Designing a binder for a DUF3426 domain

This site on a DUF3426 domain-containing protein from a Myxococcales bacterium mixes acidic side chains, aromatic rings and strand backbone available for hydrogen bonding. A binder has to cover the nonpolar patches while offering partners to the polar groups it takes away from water.

Target sequence: MRRCYARERLVDQFPVFGEDGFSKVGGLGPDAFRITLYRDAELASAAVDTTEIPGSPGEYRLGFTPDAAGIWEVEIAYVAGRQVYAEQYEVIEPVVVGSSRPPGQG

Starting binder: DIIDEVVKFLRSLGVKVIHVEKFKRNVYYALEIDGKIEMLILLLDDDGRILRIFYTDEKIGKKIAKKFGVPEKAVKN

Predicted starting complex, target first:
Amino acid sequence: MRRCYARERLVDQFPVFGEDGFSKVGGLGPDAFRITLYRDAELASAAVDTTEIPGSPGEYRLGFTPDAAGIWEVEIAYVAGRQVYAEQYEVIEPVVVGSSRPPGQG
Amino acid sequence: DIIDEVVKFLRSLGVKVIHVEKFKRNVYYALEIDGKIEMLILLLDDDGRILRIFYTDEKIGKKIAKKFGVPEKAVKN
Repeated sequence: MRRCYARERLVDQFPVFGEDGFSKVGGLGPDAFRITLYRDAELASAAVDTTEIPGSPGEYRLGFTPDAAGIWEVEIAYVAGRQVYAEQYEVIEPVVVGSSRPPGQG
Repeated sequence: DIIDEVVKFLRSLGVKVIHVEKFKRNVYYALEIDGKIEMLILLLDDDGRILRIFYTDEKIGKKIAKKFGVPEKAVKN
């Protein structure tokens, strides 16, 4: 499972296969996909964008910014082809450098 | 491996497996059932176990879930 930071843009890559299960389908815009996003198994409302990778027909990049730590899951359904790409991400809070507490008395 | 075990099980059910494709942790099975192509898609964990099942044929999807011990909440059409 890939580890990512909260409030940082997360990017991943996925293919779209046609009805034969192996031929890639190029030329799809965002309307070809129905995207569902979960955080800790509950629906999440972050916007997910998709873009076909230049020079690689049928391969797409997804991106979104998770707003909280948790186990996030994306499901990207290709509506016409009855296909789903699914992945999980472990989103953690970035480590805070420095402390708001005063030093101990010494 | 889990990919081959799923093929073996599908064939034991009389299902024709047209093609199998893996991309990262996703496995795509193109199946022929009653003259139609149906899809079975698995999301695997890092140890190669089945985390999610996505299907277009409910009967096959449920049988895979039962055979490989995948809970109902992880199975989706």

All structures and outcomes here come from computer models of the interface, not from measurements. Each candidate is compared with its parent, the best design so far. Mutations are always in the binder, and residues belong to the binder unless marked as the target's.

1. Q: What does K24R+L51N do to the starting design? A: It ranks worse. In its loop, Lys24 forms a salt bridge with target Asp12 and a hydrogen bond to the target's Gln13 backbone, and arginine keeps only the bridge. On strand 4, Leu51 rests against target Gln88, which asparagine hardly reaches. Either loss could be responsible.

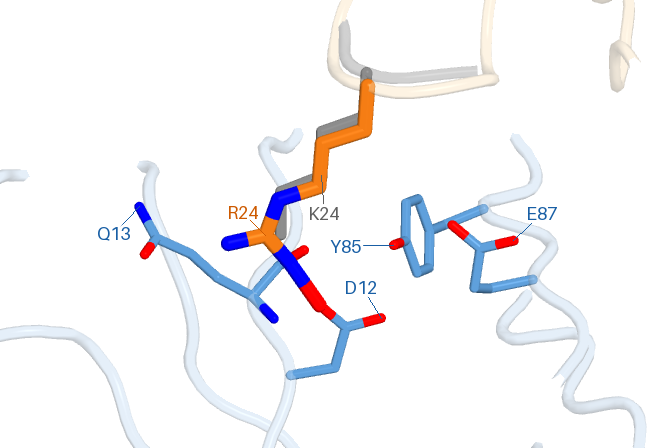
K24R near target Asp12, Gln13, Tyr85 and Glu87, with the old side chain gray, the new one orange and target residues blue. In every panel, a dashed line is a polar contact in that particular model; some don't hold up in repeat predictions, and the text doesn't count them.

2. Q: How does R25Q+Y28W compare? A: Predicted affinity falls. Loop residue 25 still touches target Glu87, but neutral glutamine cannot form arginine's salt bridge. On strand 2, Trp28 keeps tyrosine's contacts with target Phe17 and Gln83 and adds target Tyr85. The broader ring contact does not make this pair an improvement.

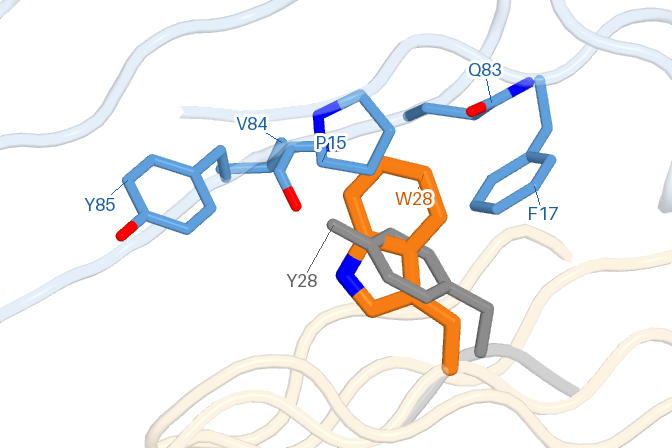
Y28W beside target Pro15, Phe17 and Tyr85.

3. Q: What happens when the loop takes two leucines, K24L+R25L? A: The candidate ranks far worse. Leu24 only grazes the target, giving up both of lysine's polar bonds, while Leu25 lies against target Glu87 without balancing its charge. Nonpolar side chains appear poorly matched to this acidic patch.

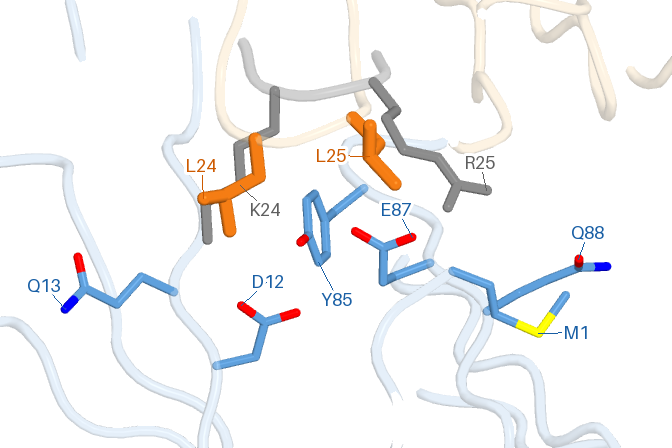
K24L and R25L near target Asp12, Gln13 and Glu87.

4. Q: What is the effect of F23Y+L43R, on strands 1 and 3? A: Predicted affinity drops sharply. Tyr23 retains phenylalanine's contacts with target Gln13, Phe14 and Pro15 but loses target Tyr85. Where Leu43 simply touches target Ala86, arginine adds a hydrogen bond to its backbone and a salt bridge to target Glu87. These gains leave the drop unexplained, though burying extra polar groups may be costly.

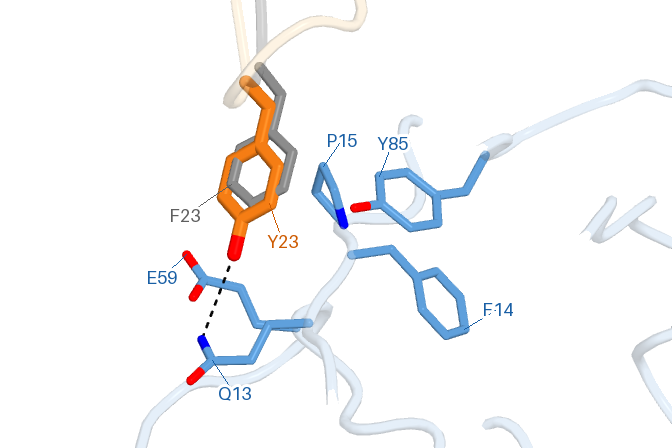
F23Y beside target Gln13, Phe14, Pro15 and Tyr85.

5. Q: How does strand 1 respond to H19Y+E21W? A: The design ranks much worse. Position 19 still meets target Phe22, and position 21 still meets target Phe17. Nearby, Tyr28 and Phe54 exchange some partners, perhaps a sign that the added bulk shifts the sheet, but the contacts offer no clear cause.

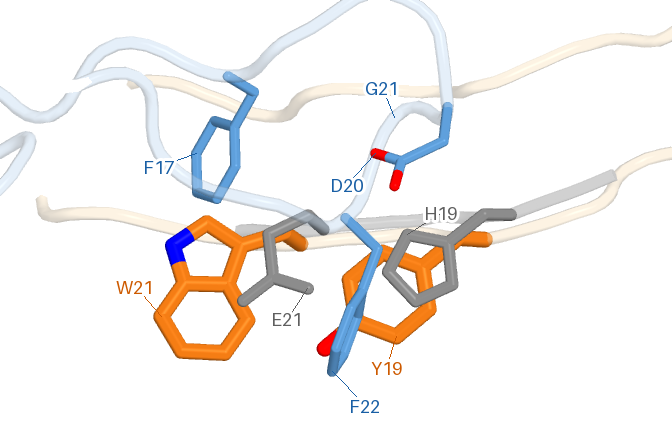
E21W and H19Y near target Phe17 and Phe22.

6. Q: What follows from R25E+I37L, which includes a charge reversal? A: The ranking is essentially unchanged. Glu25 loses arginine's bridge to target Glu87. On strand 3, Leu37 gives up isoleucine's backbone hydrogen bond to target Arg82 and most of its contact with target Glu19. New contacts from Tyr28, Ala30 and Met39 may compensate, and the Arg25 bridge seems dispensable in this setting. The parent stays.

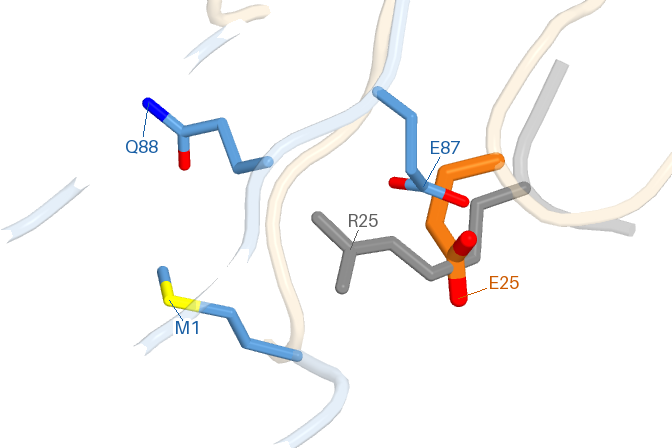
R25E near target Met1, Glu87 and Gln88.

7. Q: How does the design fare with N26Y+F54Y? A: It ranks far worse, and the model cannot place it reliably on the target. In the parent, Asn26 on strand 2 touches target Tyr85 and hydrogen-bonds to the target's Ala86 backbone, while Phe54 on strand 4 covers target Glu75, Val84 and Ala86. A ring replacing the small amide, or an added hydroxyl at 54, could crowd this strand of the target.

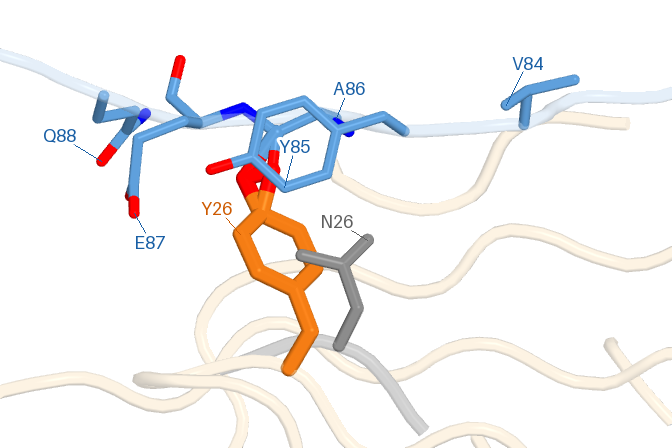
N26Y with target Tyr85, Ala86 and Glu87.

8. Q: What do two glutamines, F23Q+N26Q, bring? A: Predicted affinity rises, and this candidate becomes the parent. Gln23 keeps only target Pro15 among phenylalanine's partners. Gln26, one methylene longer than asparagine, preserves the old contacts and adds a hydrogen bond to target Glu87. Lys24 also gains one to target Tyr85. The richer polar network plausibly outweighs the lost packing, though neither mutation can be credited alone.

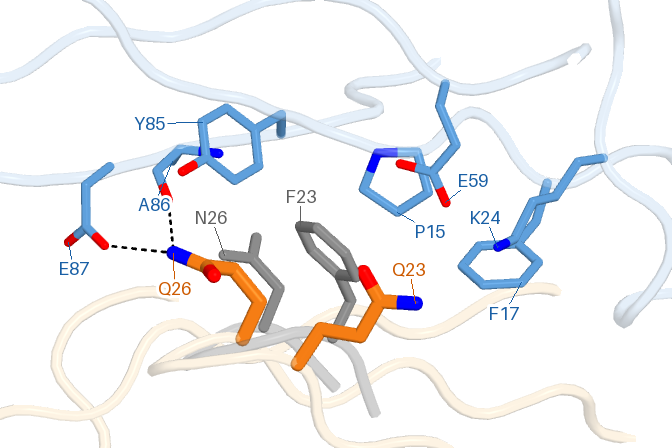
F23Q and N26Q among target Pro15, Tyr85, Ala86 and Glu87.

9. Q: Where does D46Y+F54L stand against this parent? A: It ranks much worse. In its loop, Tyr46 touches target Met1 and hydrogen-bonds to its backbone just as aspartate does. Leu54 keeps target Gln83 but trades target Ala86 for Tyr85. A flat ring may fit this surface better than a branched chain, although removing the charge at 46 could also matter.

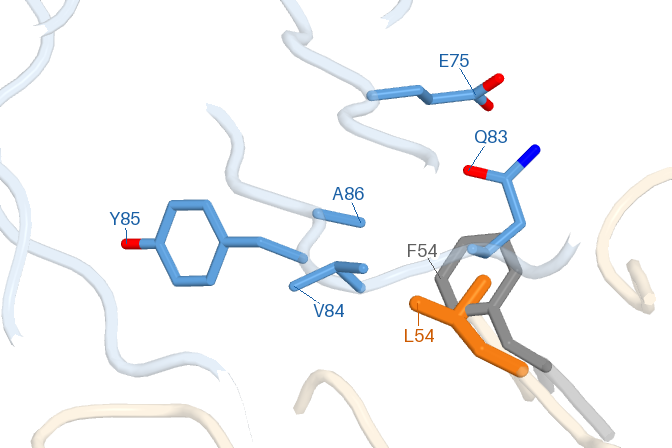
F54L beside target Gln83, Tyr85 and Ala86.

10. Q: What comes of H19Y+I41M? A: The candidate ranks better and takes over as parent. Tyr19 meets target Phe22, as histidine does. On strand 3, Ile41 touches only target Val84, whereas the longer, flexible methionine spans target Gln83, Val84 and Tyr85, a likely source of gain. H19Y also appears in candidate 5, so that loss may reflect E21W or the different parent.

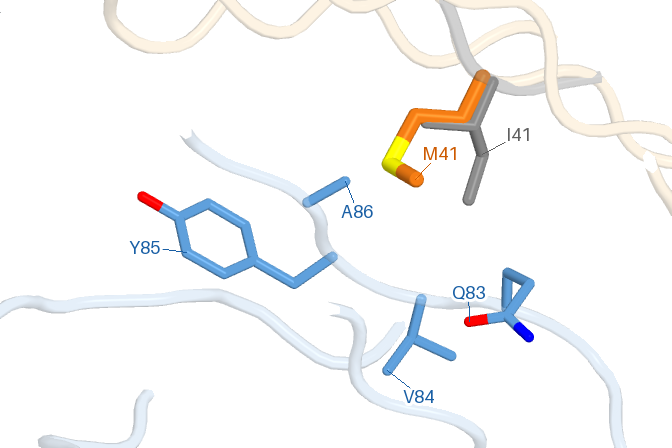
I41M along target Gln83, Val84 and Tyr85.

11. Q: What does Y19R+R52T change? A: Predicted affinity falls steeply. Arg19 still touches target Phe22 and adds a hydrogen bond to the target's Gly21 backbone, but it replaces an aromatic partner. On strand 4, short, neutral Thr52 forfeits arginine's salt bridge with target Glu73. That missing charge pair is a plausible cause, though the two mutations are not separated.

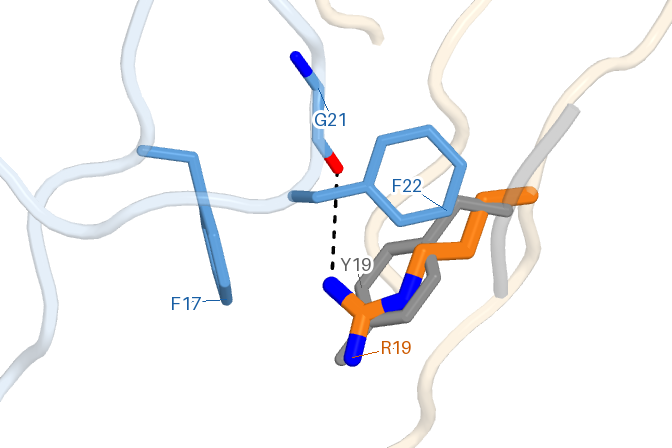
Y19R near target Phe17, Gly21 and Phe22.

12. Q: How does Y28S+M39L perform? A: It ranks far worse, with no dependable binding geometry. The parent's Tyr28 lies against target Pro15 and Phe17 and hydrogen-bonds to the target's Val84 backbone, a span too great for serine. Met39 on strand 3 touches target Glu19, Gly21 and Arg82, and leucine's shorter reach may add to the loss.

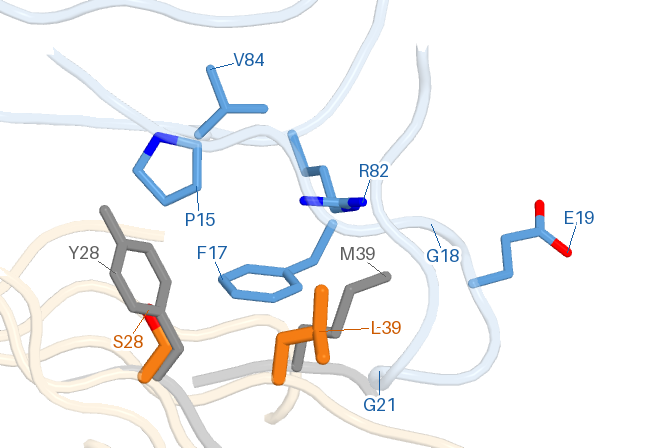
M39L and Y28S near target Pro15, Phe17, Glu19, Arg82 and Val84.

13. Q: What about K24Y+R25I in the loop? A: A large fall in predicted affinity follows, and the placement becomes uncertain. The mutations remove the charges that pair with target Asp12 and Glu87, along with the lysine amine that bonds to target Gln13 and Tyr85. As in candidate 3, bulky neutral residues seem unable to do this loop's work.

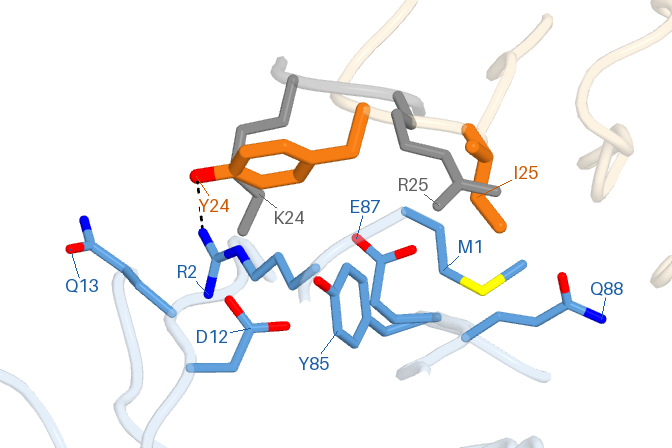
K24Y and R25I near target Asp12, Gln13, Tyr85 and Glu87.

14. Q: What results from R25Q+K76V? A: The ranking is far worse. Gln25 scarcely reaches target Glu87, and near the binder's C-terminus Val76 loses lysine's packing and salt bridge with target Glu75. Two charge pairs vanish together. Since candidate 6 tolerates losing the first, suspicion leans toward position 76, although the parents differ.

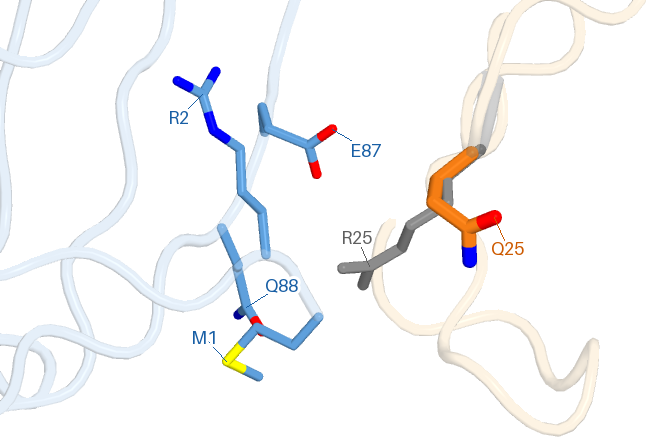
R25Q near target Glu87 and Gln88.

15. Q: What if Q23F+M41I restores two starting residues? A: Predicted affinity falls a long way. Phe23 touches only target Pro15, as glutamine does, and Ile41 retreats from target Gln83 and Tyr85 to Val84 alone. Neighboring Lys24 loses both its hydrogen bonds. This suggests that Gln23 accommodates the loop, that Met41 supplies useful packing, or both.

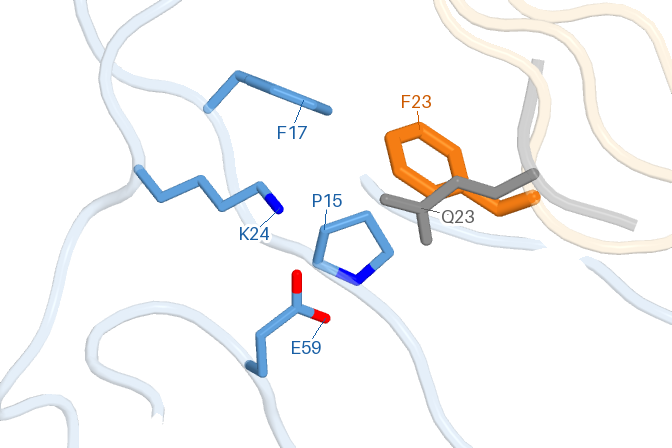
Q23F beside target Pro15, Phe17 and Glu59.

16. Q: How does Y28F+D46Q compare? A: It ranks much worse, and no trustworthy complex emerges. Phenylalanine keeps the ring at 28 but lacks the hydroxyl that can bond to the target's Val84 backbone. Glutamine lengthens and neutralizes Asp46, which bonds to the target's Met1 backbone. The hydroxyl may matter, but both mutations tried at 46 also accompany large losses.

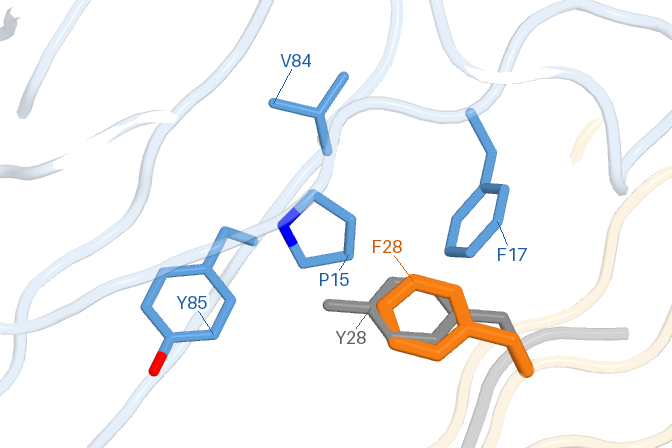
Y28F near target Pro15, Phe17 and Val84.

17. Q: What does Q26R+N77V do? A: Predicted affinity falls. Arg26 stays against target Tyr85 but abandons glutamine's hydrogen bonds to target Ala86 and Glu87. It bonds instead to the target's Gln13 backbone, apparently displacing Lys24, which loses both its hydrogen bonds. Terminal Asn77 only brushes target Gly81 and Gln83, so valine's lack of contact probably matters less.

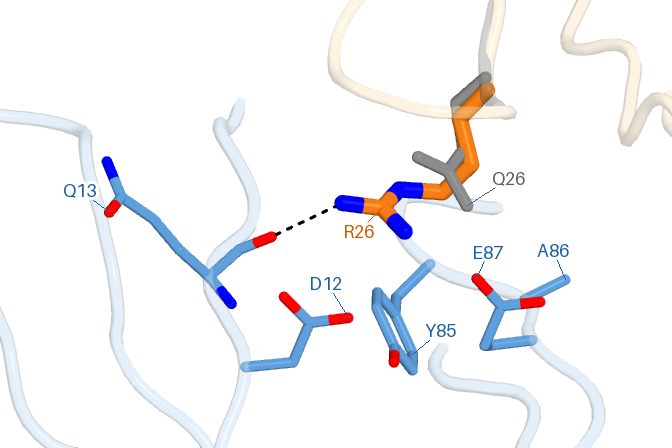
Q26R among target Gln13, Tyr85, Ala86 and Glu87.

18. Q: What is the outcome of Y19P+K76T? A: The candidate ranks worse. Pro19 loses tyrosine's contact with target Phe22 and, lacking a backbone NH, is an awkward residue for a strand. Thr76 cannot maintain lysine's bridge to target Glu75. Both changes remove contacts at the edges of the interface, and either may contribute.

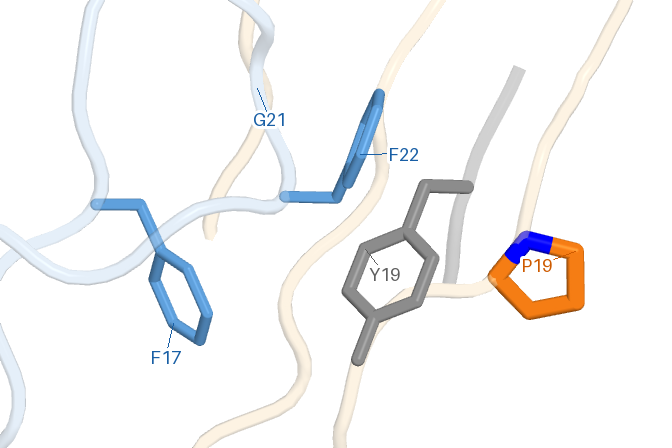
Y19P near target Phe17, Gly21 and Phe22.

The best design overall is candidate 10, carrying H19Y+F23Q+N26Q+I41M. It ranks far better than the start, and its modelled interface is confident.

Final binder: DIIDEVVKFLRSLGVKVIYVEKQKRQVYYALEIDGKIEMLMLLLDDDGRILRIFYTDEKIGKKIAKKFGVPEKAVKN

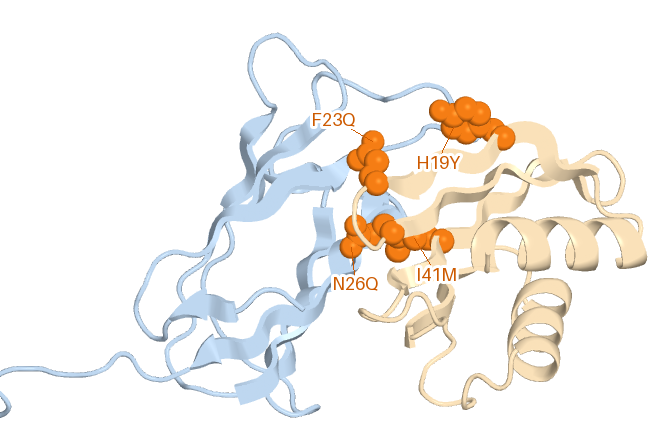
The final complex, with the target pale blue, the binder pale orange and side chains that differ from the start shown as orange spheres.

The predictions favor a binder sheet that both covers and hydrogen-bonds to the target's Gln83 to Glu87 stretch. That means a long, flexible methionine at 41, phenylalanine at 54, a glutamine amide at 26 for target Ala86 and Glu87, and tyrosine at 28 to cover target Pro15 and Phe17 while bonding to target Val84. Alongside them, the preferred design has glutamine at 23 and an aromatic at 19 facing target Phe22.

Around this core, the models favor positive charges opposite the target's acids: Lys24 for target Asp12, Arg52 for target Glu73 and Lys76 for target Glu75. Lys24 also supplies hydrogen bonds, while Arg25 appears more negotiable.

The predictions argue against nonpolar residues in the 24–25 loop, tyrosine or arginine at 26, replacing Tyr28, Asp46 or Phe54, and, tentatively, tryptophan at 21 or arginine at 43. Every candidate changes two residues, so these preferences are inferences, and they point to well-placed polar partners and a close fit over added bulk.